# Reading a minibinder's interface with a CBS domain-containing protein

The target is a CBS domain-containing protein from Rhizobiaceae, and the sequence shown may be just one domain of it.

Target sequence: MAGYEDKMIRVRDVMSRQVFTVSPTDTAQSVARLMAETGVGAVPVETPGVGTILGIVTDRDIVTSVVAQGLSSSTAVFEFMTVAAESCEEDDSLLLAAQKMHDLRIRRLVVVNGKRHAAGIVALGDISRANPELGGLVLEGINRTAPVDTQLEGMSTC

The site is made mostly of loops, along with the target's strand residue L54 and a helical stretch at F78–F80. A 66-residue minibinder meets it with helices 1 and 3.

Starting binder: MNYKKLARILIRFLKQLAKHPGDADEIFERFQEEMREAAGEDDPELAEALMELAAEMFERFARKYQ

Predicted starting complex, target first:
């Protein structure tokens, strides 16, 4: 029964719509300031002027790849970001997004619109609140083994 | 997805350019070749936009390391 309703719920219905993005030439400092001001732990990286998503950068990336390595806070985002972050469409069913997170063993997807611009972020928590069984599906995939996709390793949960 | 391949090509180019500015012309030429080949598979409009961005950044890097 529960799976039937999930096919009708779209990613846009549950995703976080406030998307703050940065460019690949922004600095670790400017991204860290954005995170501190907005409270987000992950920020999509987009192509300046075009808006196509190139990847994602997390607070964990700044800690582990910049600060821990003794690099300058002016280090450019393209040097330490996760390239080609996994995404879904805002019109995808929640089931499709949950299946993708399960198969890739990740907790978060960048949500894009038809122009490949960032429309939002959908996370395991968003899925779980809408449908706990789909949340369990995502967790089942994550709990098997570590994913090969660095998107999970560089990001906080939800 | 086609955008993943294009994104990887661009970012590799940027990293190579930052590390080896003396080889910038060869790095940019290889980037253009890889991007054009990838565009023939998926999305030529996006590939052209990324090539234009890369050219602008190439000129900025070249000026900075003059």
């Amino acid at each position: 029964m529960a799976g039937y309703e999930d096919k009708m719920i779209r990613v846009r219905d549950v995703m976080s719509r406030q998307v703050f993005t940065v460019s690949p030439t922004d600095t670790a400092q400017s991204v860290a300031r954005l995170m501190a001001e907005t409270g987000v732990g992950a920020v999509p990286v987009e192509t300046p002027g075009v808006g196509t998503i190139l990847g994602i950068v997390t607070d964990r990336d700044i800690v582990t790849s910049v600060v821990a390595q003794g690099l300058s806070s002016s280090t450019a985002v393209f040097e330490f970001m996760t390239v080609a972050a996994e995404s879904c469409e805002e019109d995808d069913s929640l089931l499709l997004a949950a299946q993708k997170m399960h198969d890739l063993r990740i907790r978060r997807l960048v949500v894009v619109n038809g122009k490949r611009h960032a429309a939002g972020i959908v996370a395991l928590g968003d899925i779980s609140r809408a449908n706990p069984e789909l949340g369990g599906l995502v967790l089942e995939g994550i709990n098997r083994t570590a994913p090969v996709d660095t998107q999970l390793e560089g990001m906080s949960t939800c | 997805m086609n955008y993943k391949k294009l994104a990887r090509i661009l970012i590799r180019f940027l990293k190579q350019l930052a590390k080896h500015p003396g080889d910038a012309d060869e790095i940019f030429e290889r980037f253009q070749e890889e991007m054009r080949e990838a565009a023939g598979e998926d999305d030529p409009e996006l590939a052209e936009a990324l090539m234009e961005l890369a050219a602008e950044m190439f000129e900025r890097f070249a000026r900075k390391y003059q």

Every structure and binding outcome here is a computed prediction, not a measurement. Each mutant is built on the incumbent, the best design so far, and compared with it. Mutations always refer to the binder.

## The two contact helices

Is predicted binding worse or better with Y3W/F61Y? Better, and this mutant becomes the incumbent. In helix 1, Y3 hydrogen-bonds to target S87 and the A85 backbone. W3 gives up those bonds, keeps the contact with target R116 and adds A84. In helix 3, Y61 only grazes target F78, which F61 packed against. The broader indole may help, but neither mutation is tested alone.

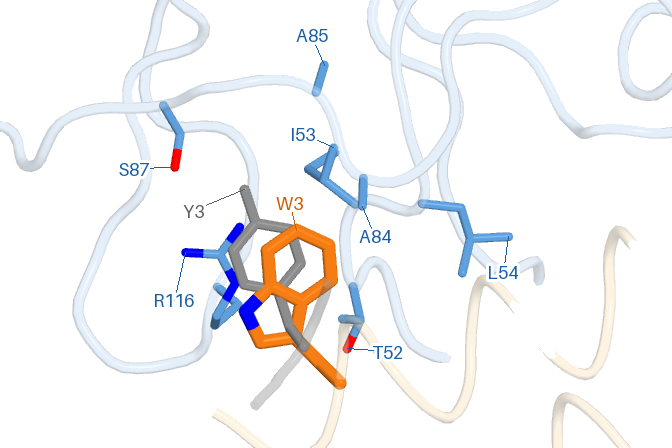
Y3W near target A84, A85, S87 and R116, with the old side chain gray, the new one orange and target residues blue. Dashes in these pictures mark polar contacts in a single prediction; the text follows the consensus of the predictions, so the two can differ.

What does L53F, in helix 3, do to target engagement? It probably strengthens it, and the mutation is kept. L53 rests on target P24, whereas F53 spans P24 and P48, and binder L14 now reaches P24 too. Aromatic faces stack well against proline rings, a plausible source of the gain.

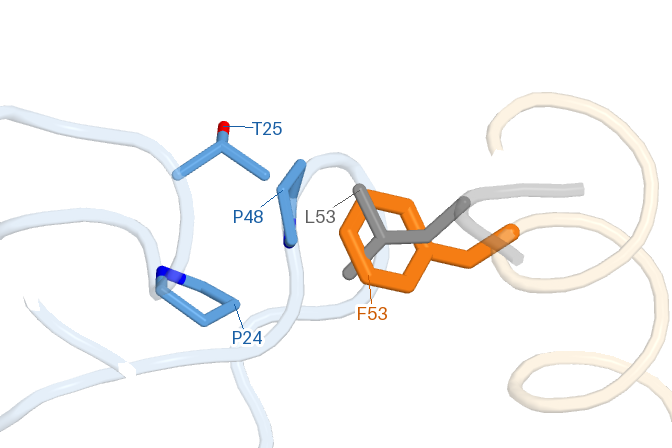
L53F beside target P24, T25 and P48.

Is modelled binding lower or higher after F53N/M57L, both in helix 3? Essentially the same, so the incumbent stays. N53 leaves target P24 but hydrogen-bonds to T47 and the P48 backbone. Where M57 only brushed target T25, L57 covers P24, T25 and P48. Together they may make up for the missing ring.

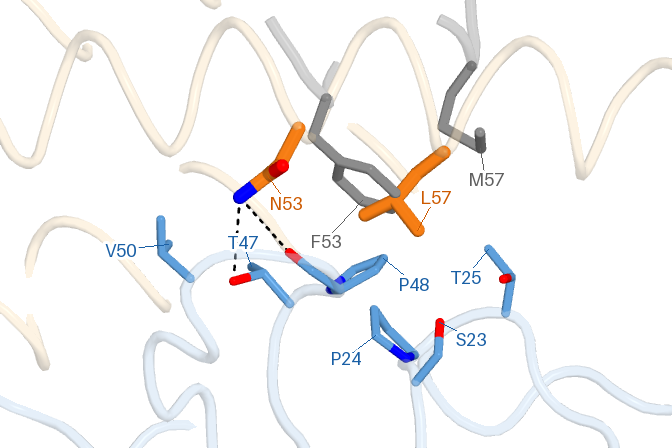
F53N/M57L among target P24, T25, T47 and P48.

Would A18G/A49R/F53I tighten or loosen the predicted grip? Loosen it greatly, leaving no reliable pose. In the incumbent, A18 in helix 1 touches target F78, while in helix 3 A49 meets target V50 and F53 covers the prolines. Glycine can destabilize a helix, arginine may crowd the valine, and isoleucine lacks a ring, but their effects cannot be separated.

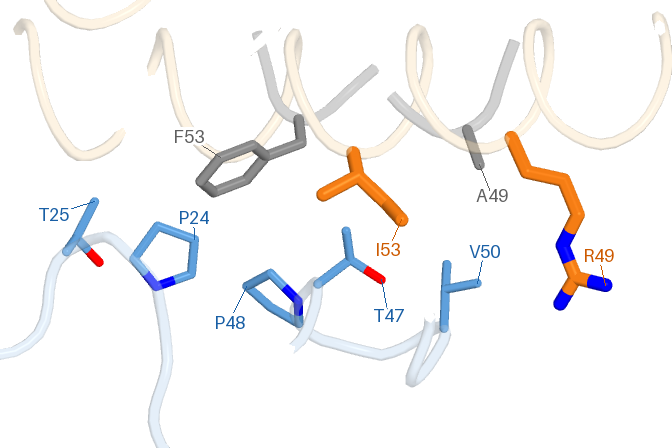
F53I and A49R near target P24, P48 and V50.

## Along helix 1

Should L6I count as a predicted gain of binding? Yes, and it joins the incumbent. Neither leucine nor isoleucine keeps a steady contact with the target here, so the contacts do not explain the gain.

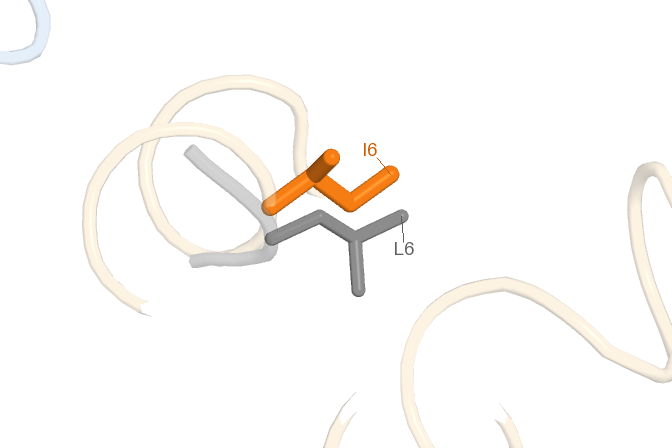
L6I, with no target residue close enough to draw.

Is binding expected to be worse or better with R8M? Neither, and R8 stays. Arginine packs against target A84, and methionine shifts to V83. One nonpolar contact seems as good as the other, with little role for the charge.

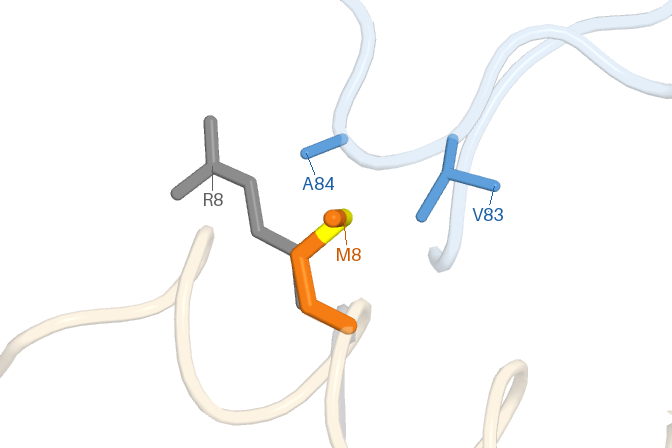
R8M beside target V83 and A84.

What follows for target engagement from A7D? It is probably far weaker, and the model finds no convincing pose. A7 nestles against target L54 and A84. Aspartate would likely force a larger, charged group into that nonpolar space, where giving up its water is costly.

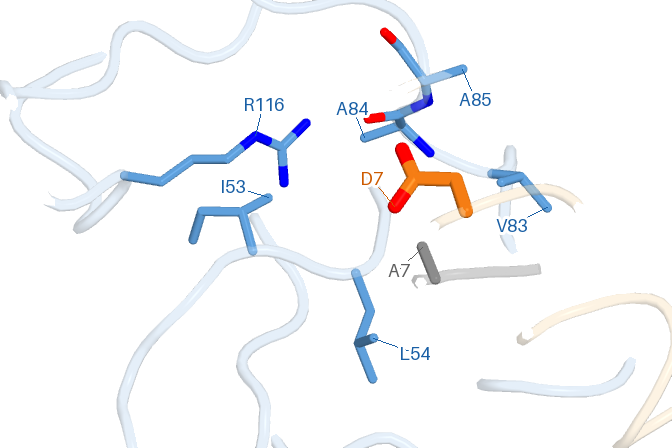
A7D among target L54, V83 and A84.

Is predicted binding lower or higher after K15P? Much lower, with no dependable placement of the binder. K15 lies against target F78 and E79. Proline removes that long side chain and cannot donate a backbone hydrogen bond, so it probably distorts the helix as well.

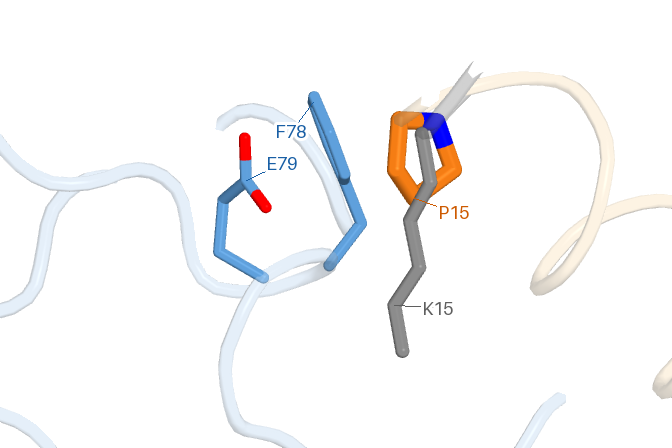
K15P laid onto the earlier design's pose, near target F78 and E79.

## Around the target's prolines and F78

Would F53L/R60L, in helix 3, tighten or loosen the modelled grip? Loosen it considerably. In the current incumbent F53 covers target P24, T47 and P48. L53 keeps only the latter two, and binder L14 also loses P24. L60 drops the faint contact R60 made with target T25, while binder Y61 settles against target F78. Uncovering P24 is a plausible cause, though this pair cannot establish it.

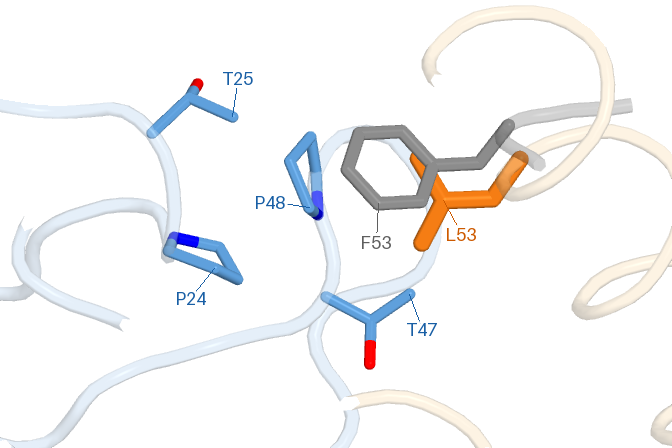
F53L near target P24, T25, T47 and P48.

Does K15R/L17V/A18K, in helix 1, qualify as a predicted gain of binding? Yes, and all three carry forward. K15 packed against target F78 and E79. R15 keeps the F78 contact and hydrogen-bonds to the backbone of F78 and M81. K18 touches target F78 as A18 did and adds a salt bridge to E79. Position 17 has no lasting target contact either way.

Both long, basic side chains can lay their carbons against a ring while their tips reach oxygens. That may explain the gain, though no single mutation can claim it.

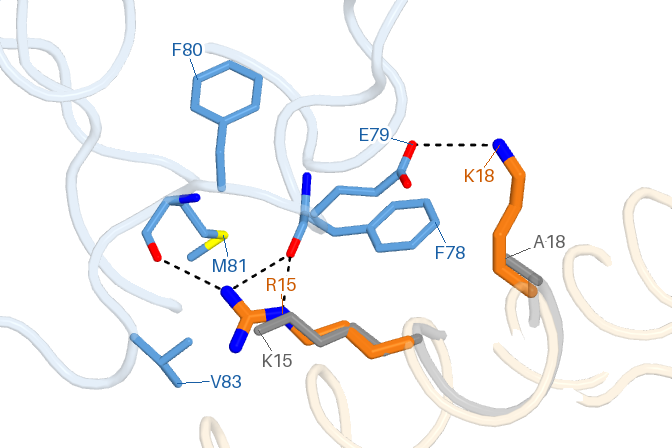
K15R and A18K beside target F78, E79 and M81.

## The binder's N-terminal end and helix 3

Is computed binding worse or better with K4R, early in helix 1? Unchanged, so K4 stays. Both residues pack against target A84 and form a salt bridge with E86. Arginine adds a hydrogen bond to the A84 backbone and binder W3 shifts its contacts, with no net benefit.

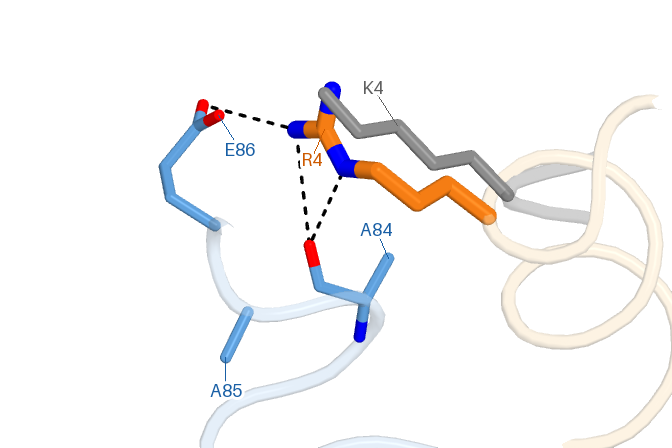
K4R beside target A84, A85 and E86.

What would M1D, in the N-terminal loop, do to target engagement? Probably nothing, and it is not kept. M1 has no stable target contact, and D1 only skims target S87. Binder W3 moves from target T52 toward I53 and A84, apparently at no cost.

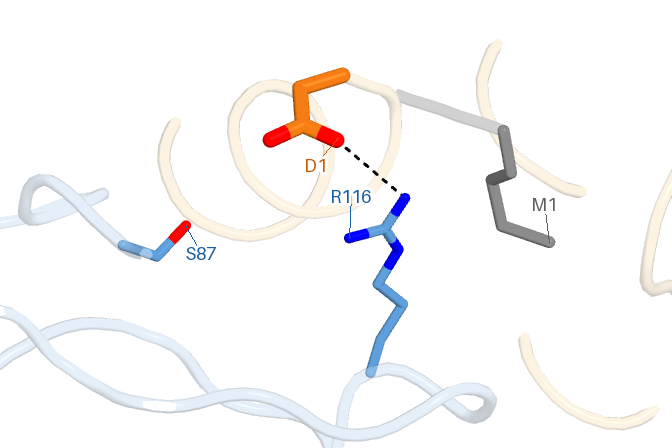
M1D near target S87 and R116, with the old binder laid onto the new pose.

Is predicted binding lower or higher after M1D/L46T/M51I? Lower. Positions 1 and 51 stay clear of the target, and in helix 3 T46 grazes target V50 and T52 just as L46 did. The contacts offer little explanation, though threonine and isoleucine both branch near the backbone and may suit this helix less well.

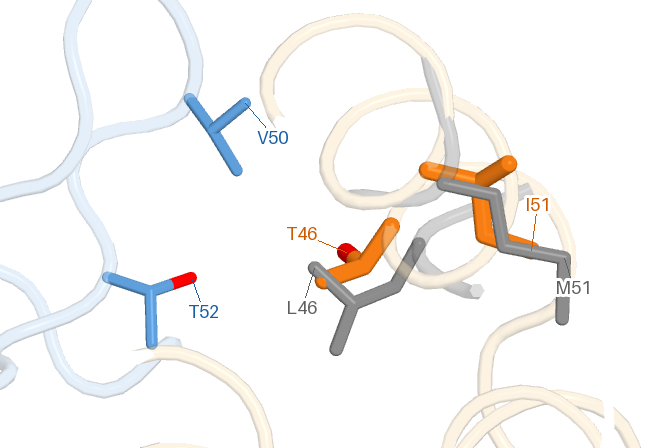
L46T/M51I, shown with target V50 and T52.

Would W3Y/R15E/F53R tighten or loosen the expected grip? Loosen it sharply, with no trustworthy pose. In the incumbent, W3 rests on target T52 and R116, R15 bonds to the target backbone, and F53 covers the prolines. Glutamate cannot donate those hydrogen bonds and may repel target E79, while arginine brings charge to a largely nonpolar patch. Any of the three could contribute.

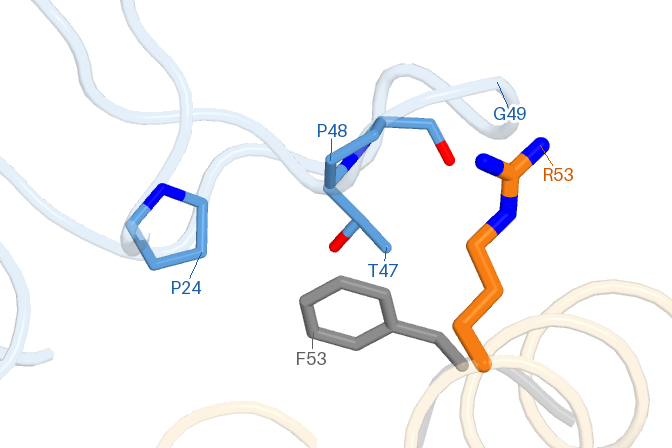
F53R laid onto the earlier design's pose, near target P24, T47 and P48.

Should M1D/L46T be considered a gain-of-binding mutant? No, it is predicted to lose binding. D1 stays off the target, and T46 keeps the faint contacts with target V50 and T52. Since M1D alone is neutral, suspicion falls on L46T. Leucine may support the binder's own fold, which target contacts would not reveal.

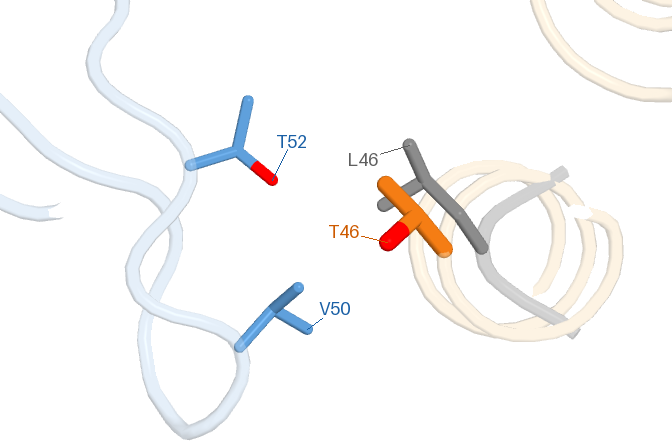
L46T beside target V50 and T52.

Is modelled binding worse or better with F53L alone? Far worse. Leucine retains target P48 but loses P24 and T47, and a new contact between binder M57 and target F78 does not compensate. This mutation could therefore account for the F53L/R60L result. Covering both prolines seems to matter, which would also explain why N53 is tolerated when L57 takes over that job.

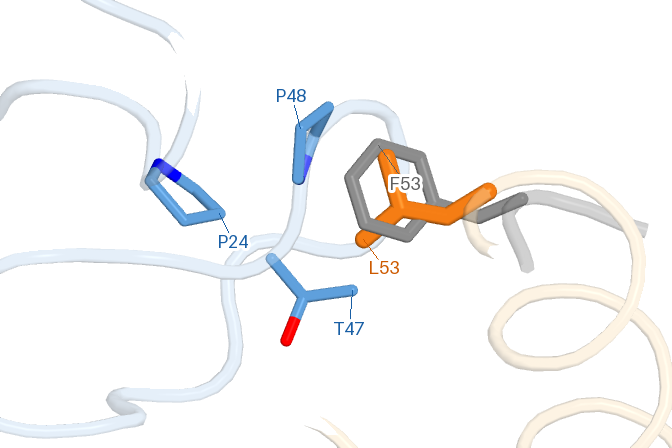
F53L beside target P24, T47 and P48.

How would W3F, in helix 1, affect target engagement? Probably very little, and W3 stays. Phenylalanine loses target T52 but still packs against R116, while binder F53 slips off target T47. A smaller ring appears sufficient beside the arginine.

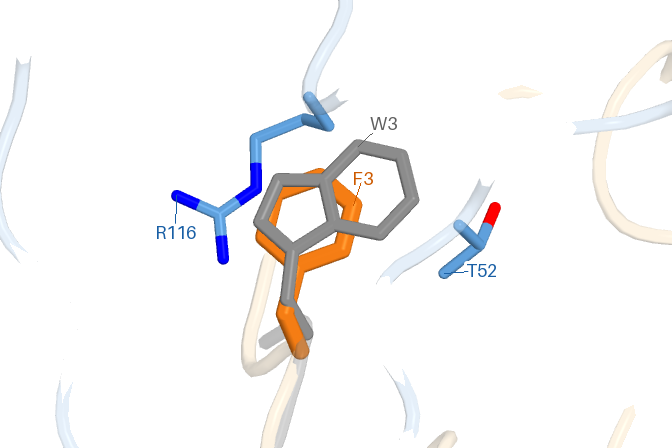
W3F near target T52 and R116.

Is predicted binding lower or higher after L50S, in helix 3? About the same, so L50 remains. Leucine packs against target T47, which serine hardly reaches. Binder L46 moves onto target T47 and T52, perhaps filling the gap.

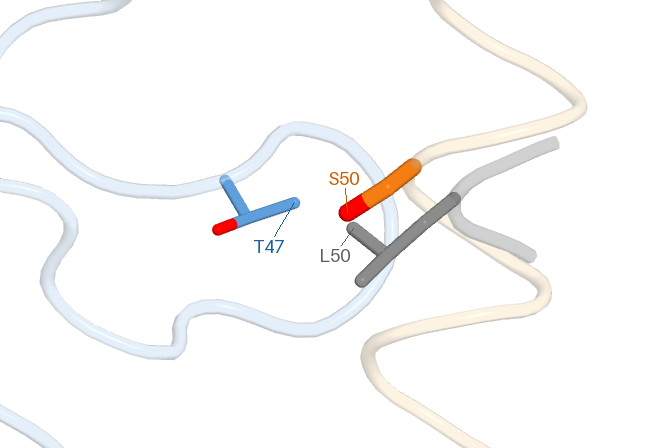
L50S beside target T47.

## What this target wants

The best design overall is the incumbent carrying Y3W/L6I/K15R/L17V/A18K/L53F/F61Y. It is predicted to bind far better than the starting binder, with a confidently modelled interface.

Final binder: MNWKKIARILIRFLRQVKKHPGDADEIFERFQEEMREAAGEDDPELAEALMEFAAEMFERYARKYQ

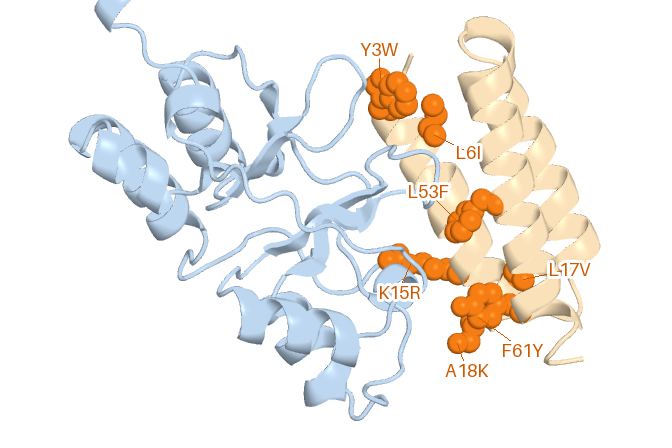
The whole final complex, with the target pale blue, the binder pale orange and side chains that differ from the start as orange spheres.

The predictions favor broad nonpolar cover over target P24 and P48, supplied by binder F53 with L14 alongside. Along helix 1, they favor a small residue at position 7, which joins L10 and I11 against target L54. The favored design also has long, basic side chains at binder positions 15 and 18, where they pack against target F78 and reach the target backbone and E79.

Elsewhere there is more freedom. Tryptophan or phenylalanine at binder position 3 serves against target R116, and lysine or arginine at position 4 pairs with target E86. Positions 1, 8 and 50 tolerate the replacements tried. Isoleucine at 6 and leucine at 46 are preferred for reasons the contacts leave open.

The predictions argue against aspartate at binder position 7, proline at 15, and giving up the ring at 53 without another side chain to cover the target's prolines.